The target is 4-coumarate--CoA ligase, or possibly one domain of it.

Target sequence: MVVISHVGAPAELEALLLTHPEIADAAVIPFPDREVGQYPMAYIVRKGGSRLSETGVMEFVAKRVAPYKRIRKVAFVSAIPKNPSGKILRKDLIKLATSKL

Starting nanobody, numbered sequentially along the chain: EVQLLESGGGLVQAGDSLRLSCAASGRTYSVFFIGWFRQAPGKEREFVAAISLIDDNTYYADSVKGRFTISRDNAKNTVYLQMNSLKPEDTAIYYCAALQFADAAAVYRPKEYGYWGQGTQVTVSS

Here is the predicted structure of the unmutated complex.
């Protein structure tokens, strides 16, 4: 068994989030934290008409993963940034989440 | 969950300058662009300028290029629209708006913006 504590978490959490009937698209990024180093943050596109809350997303994940994989921050957006081939622009999301307006 | 508050509008003479401010608060980490739109009486709301919060790239309507400058102050969570060489045609209510969509093609379309300020009136007399 190979344990790589952070490498698989974004893809695993994204796949899990996409099983939720009210989630149309998702991206997970590491968000910096002074105490734990980083924790998962999710950018979520809801399906049309959805009333899914941030708490609803976090609880959905918390029931299905180990505590260190729990999402601690959620942002609802209209679309996930992707390159023309459809790959999530994760660096852009990290930059946005960590910059000040 | 994002609140926007415009200020700085007023009555000025043609050729004058004016600076509008858009103060943002709330969950701004979901905002990819801040844009300015304007609406003259009897007309549709039209794009003026936008700035990307990721890379500070700026976008302008052709009618304002060279006269208007959009910028931001990270320390104050504020976006500015500096309007120079004002013309009577610039008379409108100016709105700032927040876009949660990362595609720059969307910046020009008011329907893509999810959060709007209340607007500030700019009147340019000749």
């Amino acid at each position: 068994m190979v344990v790589i504590s952070h490498v698989g978490a974004p893809a695993e959490l994204e796949a899990l989030l996409l099983t939720h009937p009210e989630i149309a698209d998702a991206a997970v990024i590491p968000f910096p934290d002074r105490e734990v180093g980083q924790y998962p943050m999710a950018y979520i596109v809801r399906k049309g008409g959805s009333r899914l809350s941030e708490t609803g997303v976090m609880e959905f994940v918390a029931k299905r993963v180990a505590p260190y994989k729990r999402i601690r921050k959620v942002a609802f957006v209209s679309a996930i940034p992707k390159n023309p081939s459809g790959k999530i622009l994760r660096k852009d999301l990290i930059k946005l989440a960590t910059s000040k307006l | 969950e994002v609140q926007l508050l415009e200020s700085g509008g007023g009555l000025v003479q043609a050729g004058d300058s004016l600076r509008l401010s858009c103060a943002a608060s709330g969950r701004t980490y979901s905002v990819f662009f801040i844009g300015w739109f304007r609406q003259a009486p009897g007309k549709e709301r039209e794009f003026v300028a936008a700035i990307s919060l990721i890379d500070d790239n700026t976008y302008y309507a052709d009618s304002v290029k060279g006269r208007f400058t959009i910028s931001r102050d990270n320390a104050k969570n504020t976006v500015y629209l500096q309007m120079n060489s004002l013309k009577p045609e610039d008379t409108a209510i100016y709105y700032c708006a927040a876009l949660q969509f990362a595609d720059a093609a969307a910046v020009y379309r008011p329907k893509e913006y999810g959060y709007w300020g209340q607007g500030t009136q700019v009147t340019v007399s000749s």

All structures here, and the direction of every change in binding, are computed predictions that no measurement has confirmed.

Problem: The first candidate changes the binder's A to P at position 104, in CDR3. The starting design has no reliable pose, so no contacts can be assigned to A104. How does predicted binding shift, if at all?

Solution: It hardly shifts. Proline restricts a loop's backbone, but the pose stays uncertain and the starting design is kept.

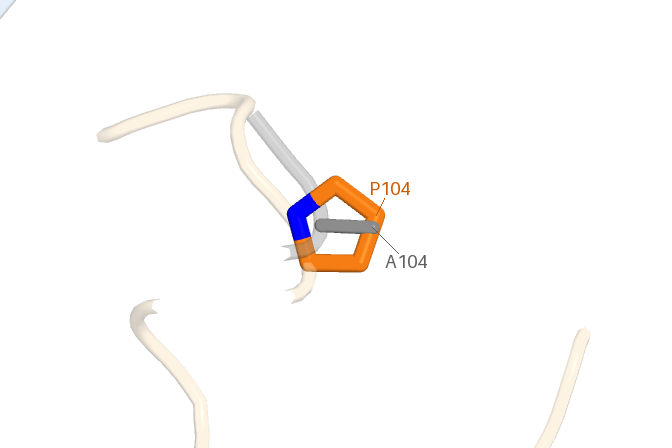
A to P at position 104, with no target residue near enough to draw; close-ups show old side chains in gray, new ones in orange and target residues in blue. In every panel, a dashed line is a polar contact in that particular model; only those that persist from model to model count as bonds in the text.

Problem: If F to I at position 101, a CDR3 residue with no known partner, were the only difference, would predicted binding remain the same?

Solution: Yes, roughly. Exchanging a ring for a branched hydrophobic side chain settles no pose, and the mutation is dropped.

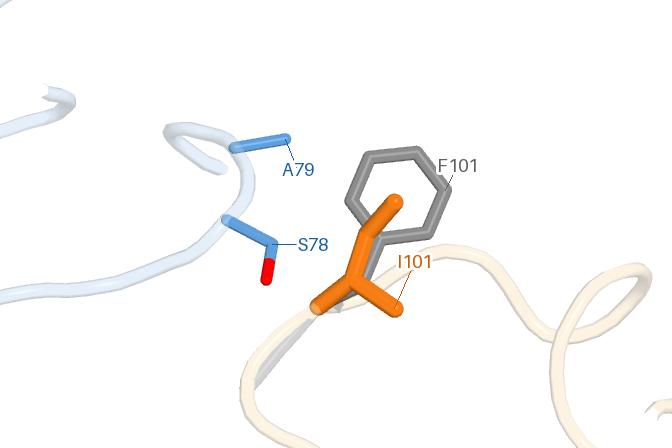
F to I at position 101, beside target S78 and A79.

Problem: The contacts of F32, in CDR1, are also unknown. Would F to S at position 32 tighten or loosen the modelled grip?

Solution: Loosen it, so F32 stays. The pose remains unclear, though losing a large hydrophobic surface could be the cost.

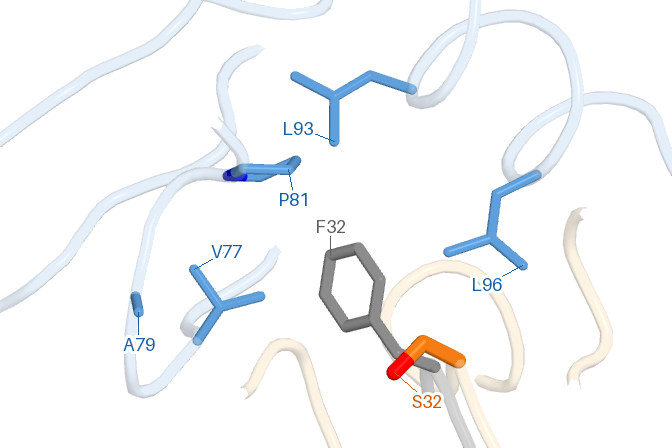
F to S at position 32, near target V77, P81, L93 and L96.

Problem: This candidate combines Y to S at position 29 with F to V at position 32, neither with established contacts. Which way does predicted binding move?

Solution: Downward, and both are discarded. CDR1 loses two aromatic rings at once, so neither mutation can be blamed alone.

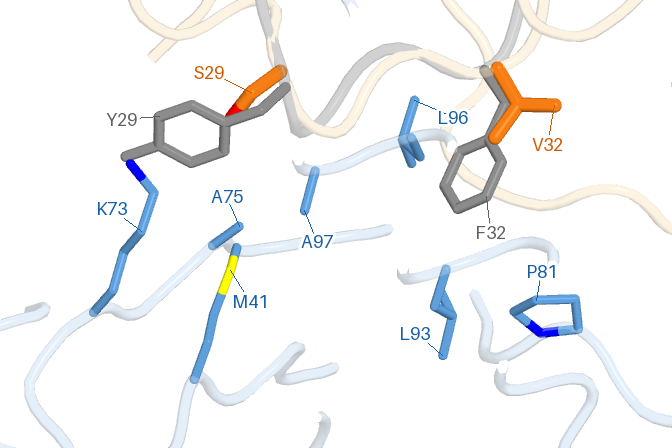
Y to S at position 29 and F to V at position 32, near target M41, A75, P81 and L93.

Problem: V31 is another CDR1 residue without a known partner. With V to I at position 31, would computed binding stay as it is?

Solution: Yes, more or less. One extra carbon brings no dependable pose, and V31 is kept.

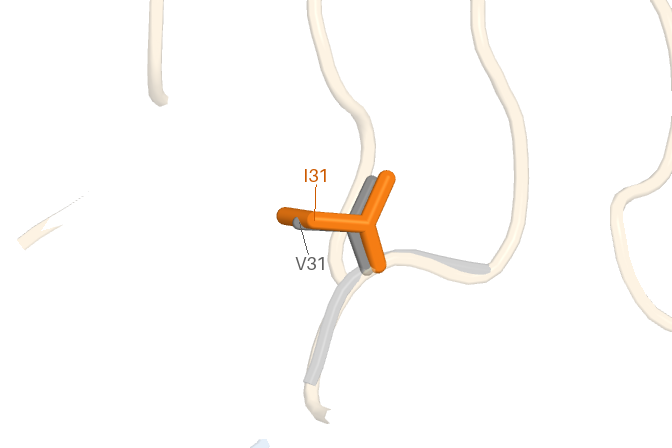
V to I at position 31, with no target residue in drawing range.

Problem: Take Y to F at position 29 together with I to L at position 54, in CDR2, still without contacts to go on. Is the expected grip tighter or looser?

Solution: Looser, and the pair is dropped. Removing a hydroxyl and moving a branch are modest changes, and the uncertain pose cannot show which matters.

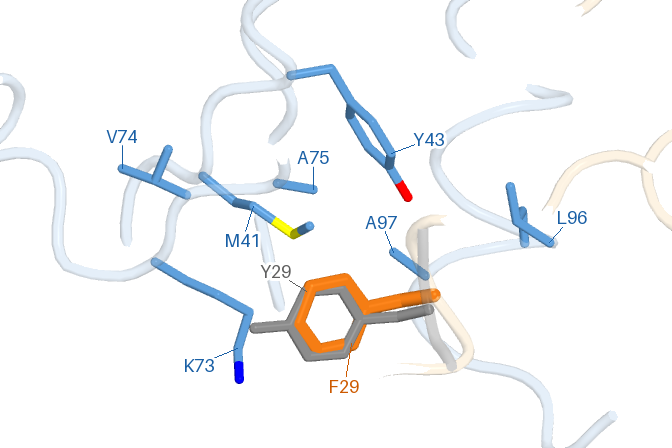
Y to F at position 29, near target M41, Y43, K73 and A75.

Problem: What happens to predicted binding with F to I at position 32 and I to Q at position 54, whose partners are undetermined?

Solution: It falls, and neither is kept. Both reduce hydrophobic surface, but no trustworthy pose links that to the result.

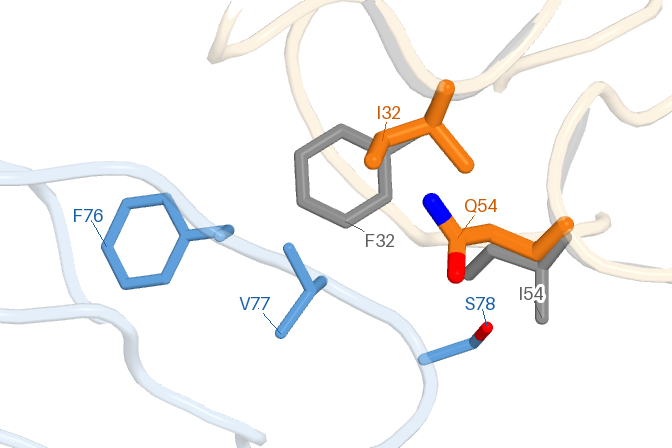
F to I at position 32 and I to Q at position 54, with the old binder laid onto the new pose by target F76, V77 and S78.

Problem: T28, in CDR1, has no assigned contacts. Would T to R at position 28 leave predicted binding unchanged?

Solution: Yes, about unchanged. The long, positive side chain yields no convincing pose, so T28 remains.

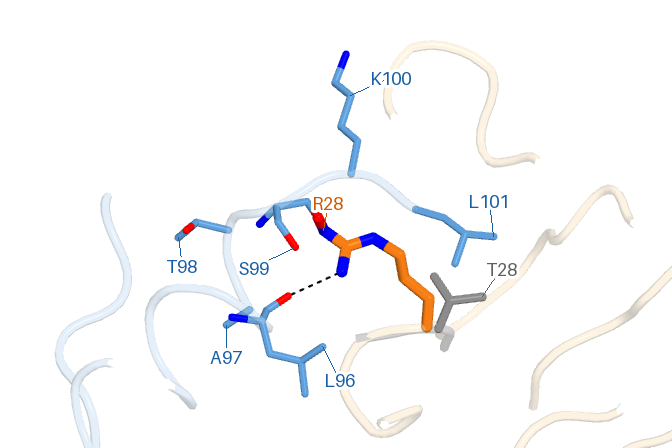
T to R at position 28, near target residues L96 to L101.

Problem: With the partners of Y29 still unresolved, would Y to P at position 29 strengthen or weaken the modelled hold?

Solution: Weaken it, and Y29 stays. Proline removes both the ring and a backbone hydrogen-bond donor, but the pose is too uncertain to say whether either matters.

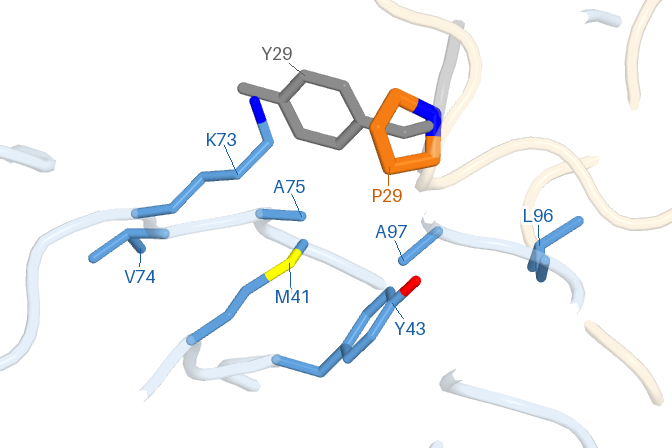
Y to P at position 29, near target M41, Y43, K73 and A75.

Problem: The next candidate carries L to I at position 53, in CDR2, and L to G at position 99, in CDR3. Neither leucine has known contacts. How does predicted binding respond?

Solution: It rises sharply, and this becomes the best design so far. A credible pose appears, with I53 against target L96 and L101, while G99 makes no lasting target contact. Glycine may give the loops room or flexibility, but this candidate cannot separate the two mutations.

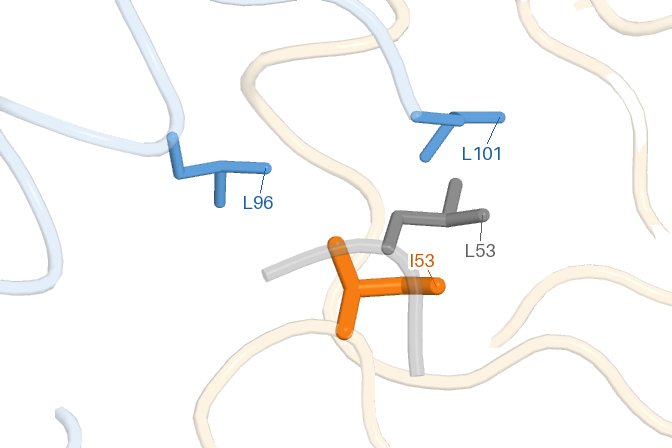
L to I at position 53, beside target L96 and L101.

Problem: In the best design so far, Y29 lies against target M41, K73, A75 and A97, and makes a backbone hydrogen bond to Y43. Would predicted binding hold steady with Y to L at position 29?

Solution: No, it would decrease, so Y29 stays. Leucine keeps M41, A97 and the hydrogen bond, but seems too small to reach K73 and A75. Binder I54 picks up target P81, while binder A24, T28 and R72 lose target L101.

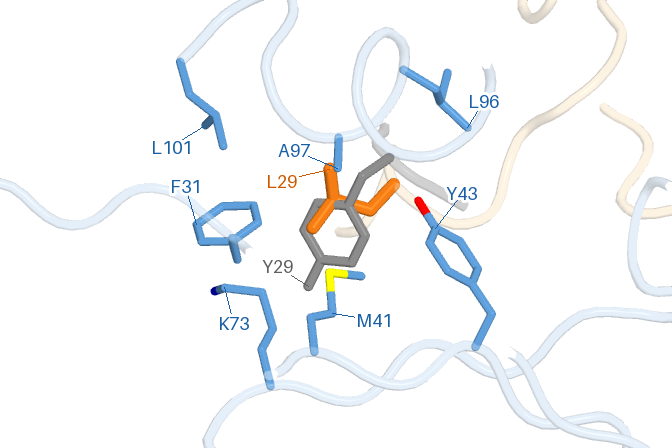
Y to L at position 29, among target M41, Y43, K73 and A97.

Problem: Binder F32 nestles among target Y43, V77, P81, L93 and L96. Would F to L at position 32 tighten or loosen the computed grip?

Solution: Loosen it greatly, and the mutation is rejected. The pose is no longer reliable, suggesting that this hydrophobic pocket needs the breadth of a flat ring.

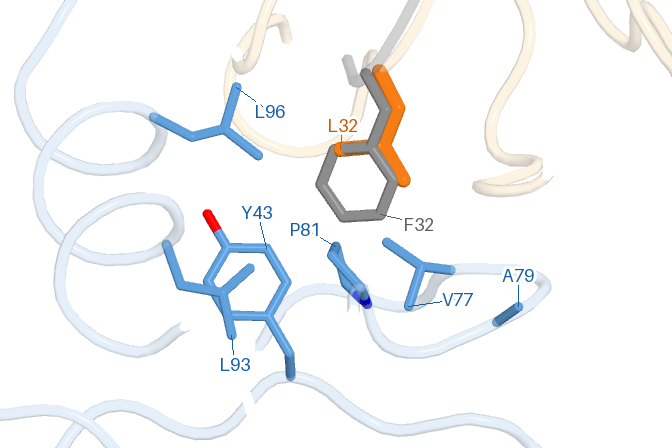
F to L at position 32, among target Y43, V77, P81, L93 and L96.

Problem: Binder I54 rests on target D92. Does I to V at position 54 shift predicted binding?

Solution: It shifts downward, so I54 stays. Valine touches both D92 and P81, and binder R27 gains a hydrogen bond to the backbone of target V74, so the contacts do not explain the decline.

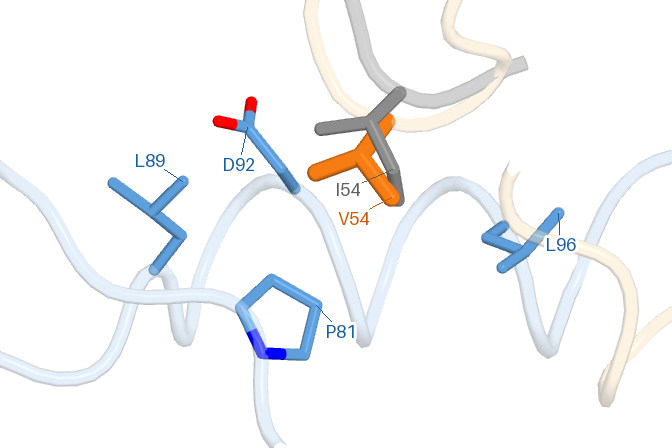
I to V at position 54, near target P81 and D92.

Problem: Return to Y29, which spans target M41, K73, A75 and A97. Would expected binding be the same after Y to Q at position 29?

Solution: No, it would drop, and Y29 is retained. Glutamine keeps only A97 and the backbone bond to Y43. Binder R27 and I54 gain target V74 and P81 respectively, but a slim polar side chain probably covers this largely hydrophobic patch poorly.

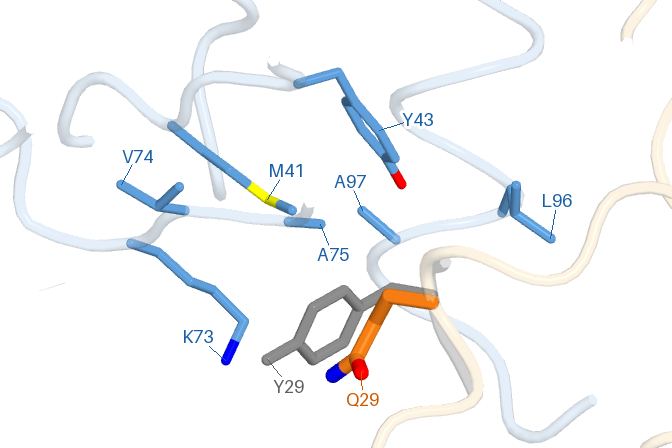
Y to Q at position 29, near target M41, Y43, A75 and A97.

Problem: F32 fills the target pocket of Y43, V77, P81, L93 and L96. Does F to Q at position 32 firm up or relax the modelled hold?

Solution: It relaxes it drastically, and F32 stays. No dependable pose survives, plausibly because glutamine lacks the ring and brings an amide into greasy surroundings.

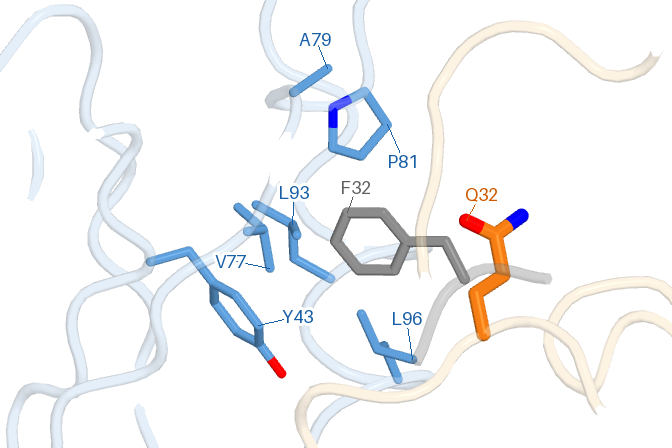
F to Q at position 32, among target Y43, V77, P81, L93 and L96.

Problem: Where does predicted binding go with Y to W at position 29, replacing the ring that meets target M41, K73, A75 and A97?

Solution: Down, so tyrosine is kept. Tryptophan preserves M41, A97 and the backbone bond to Y43, and binder R27 bonds to the target's V74 backbone, but K73 and A75 are lost again. With smaller and larger replacements both faring worse, shape seems to matter more than bulk.

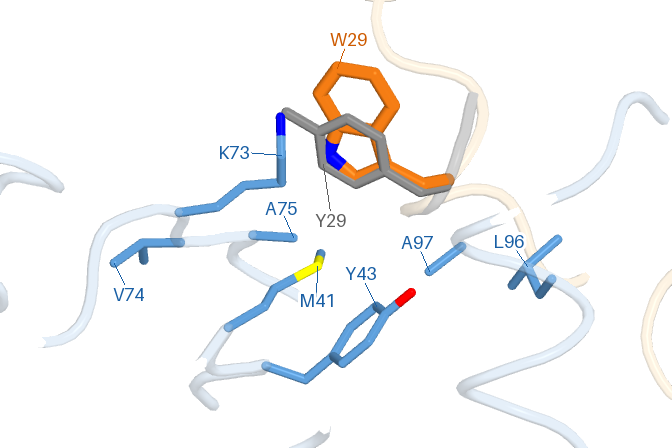
Y to W at position 29, among target M41, Y43, K73, A75 and A97.

Problem: Binder I53 presses on target L96 and L101. If I to L at position 53, the starting residue, were the only difference, would predicted binding remain the same?

Solution: No, it would increase, making this the best design so far. Leucine only grazes those two residues. Binder I54 gains target P81, while binder T28 and V31 lose target L101, so the contacts offer no clear reason. Since G99 is now the only change from the start, it accounts for the large predicted gain.

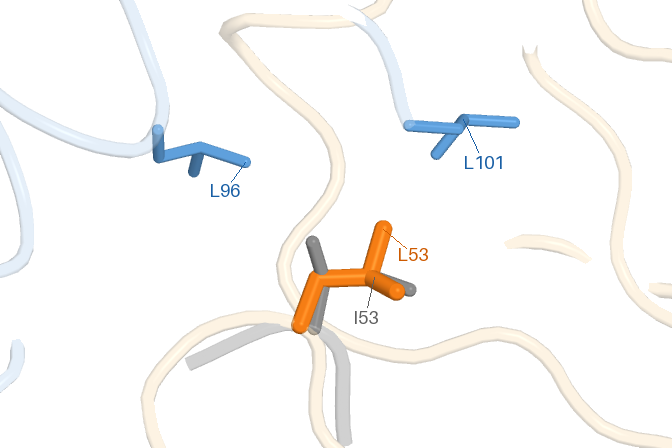
I to L at position 53, beside target L96 and L101.

Problem: Binder Q100, in CDR3, lies on target V77, hydrogen-bonds to the F76 backbone and pairs backbone to backbone with S78. Would Q to S at position 100 tighten or loosen the predicted grip?

Solution: Tighten it, and S100 joins G99 in the best design so far. Serine keeps V77, pairs its backbone with both S78 and A79, and adds hydrogen bonds to the backbone and side chain of S78. The F76 bond goes, as does binder A102's contact with target P81. A short polar side chain probably lets the two loops lie closer.

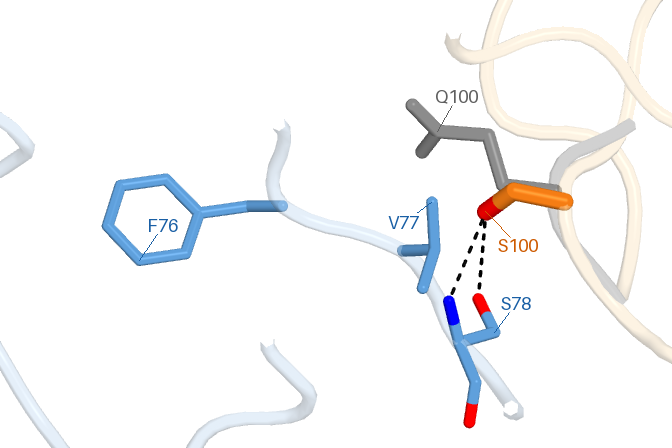
Q to S at position 100, beside target F76, V77 and S78.

Problem: Binder S30 brushes target Y43, A75, F76 and V77, while F32 occupies its pocket. How does predicted binding shift with S to D at position 30 plus F to Y at position 32?

Solution: It shifts downward, and neither is kept. Y32 adds a hydrogen bond to the target's A79 backbone, but both positions lose Y43. Placing a charge or a hydroxyl against this hydrophobic surface may be costly, though their effects cannot be separated.

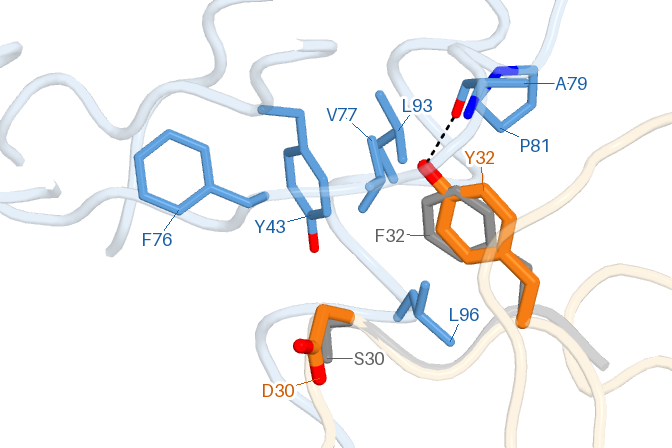
S to D at position 30 and F to Y at position 32, near target Y43, V77, A79 and P81.

The best design overall carries L to G at position 99 and Q to S at position 100. It has a confidently modelled interface and is predicted to bind far better than the start.

Final sequence: EVQLLESGGGLVQAGDSLRLSCAASGRTYSVFFIGWFRQAPGKEREFVAAISLIDDNTYYADSVKGRFTISRDNAKNTVYLQMNSLKPEDTAIYYCAAGSFADAAAVYRPKEYGYWGQGTQVTVSS

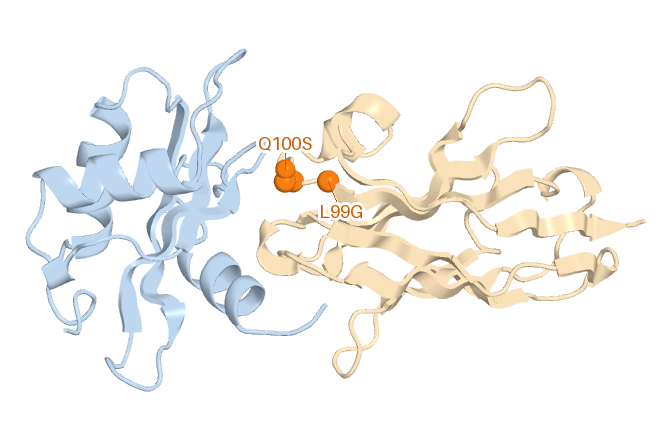
The final complex, with the target pale blue, the binder pale orange and the side chains that differ from the start as orange spheres.

Against this target, the predictions favor two aromatic anchors in CDR1: phenylalanine at position 32, among target Y43, V77, P81, L93 and L96, and tyrosine at position 29, across target M41, A75 and A97. In CDR3 they favor small residues, with glycine at 99, apparently acting indirectly, and serine at 100 to hydrogen-bond with the target's S78 and A79. In CDR2 they prefer leucine at 53, against target L101, and isoleucine at 54, against target P81 and D92. Around this core, binder R27 forms a salt bridge with target E54, binder A24 and N77 hold target L101, and binder A102 rests on target A79. The predictions argue against replacing either aromatic anchor, even with a hydrophobic residue, against shortening position 54 to valine, and against restoring leucine at 99 or glutamine at 100.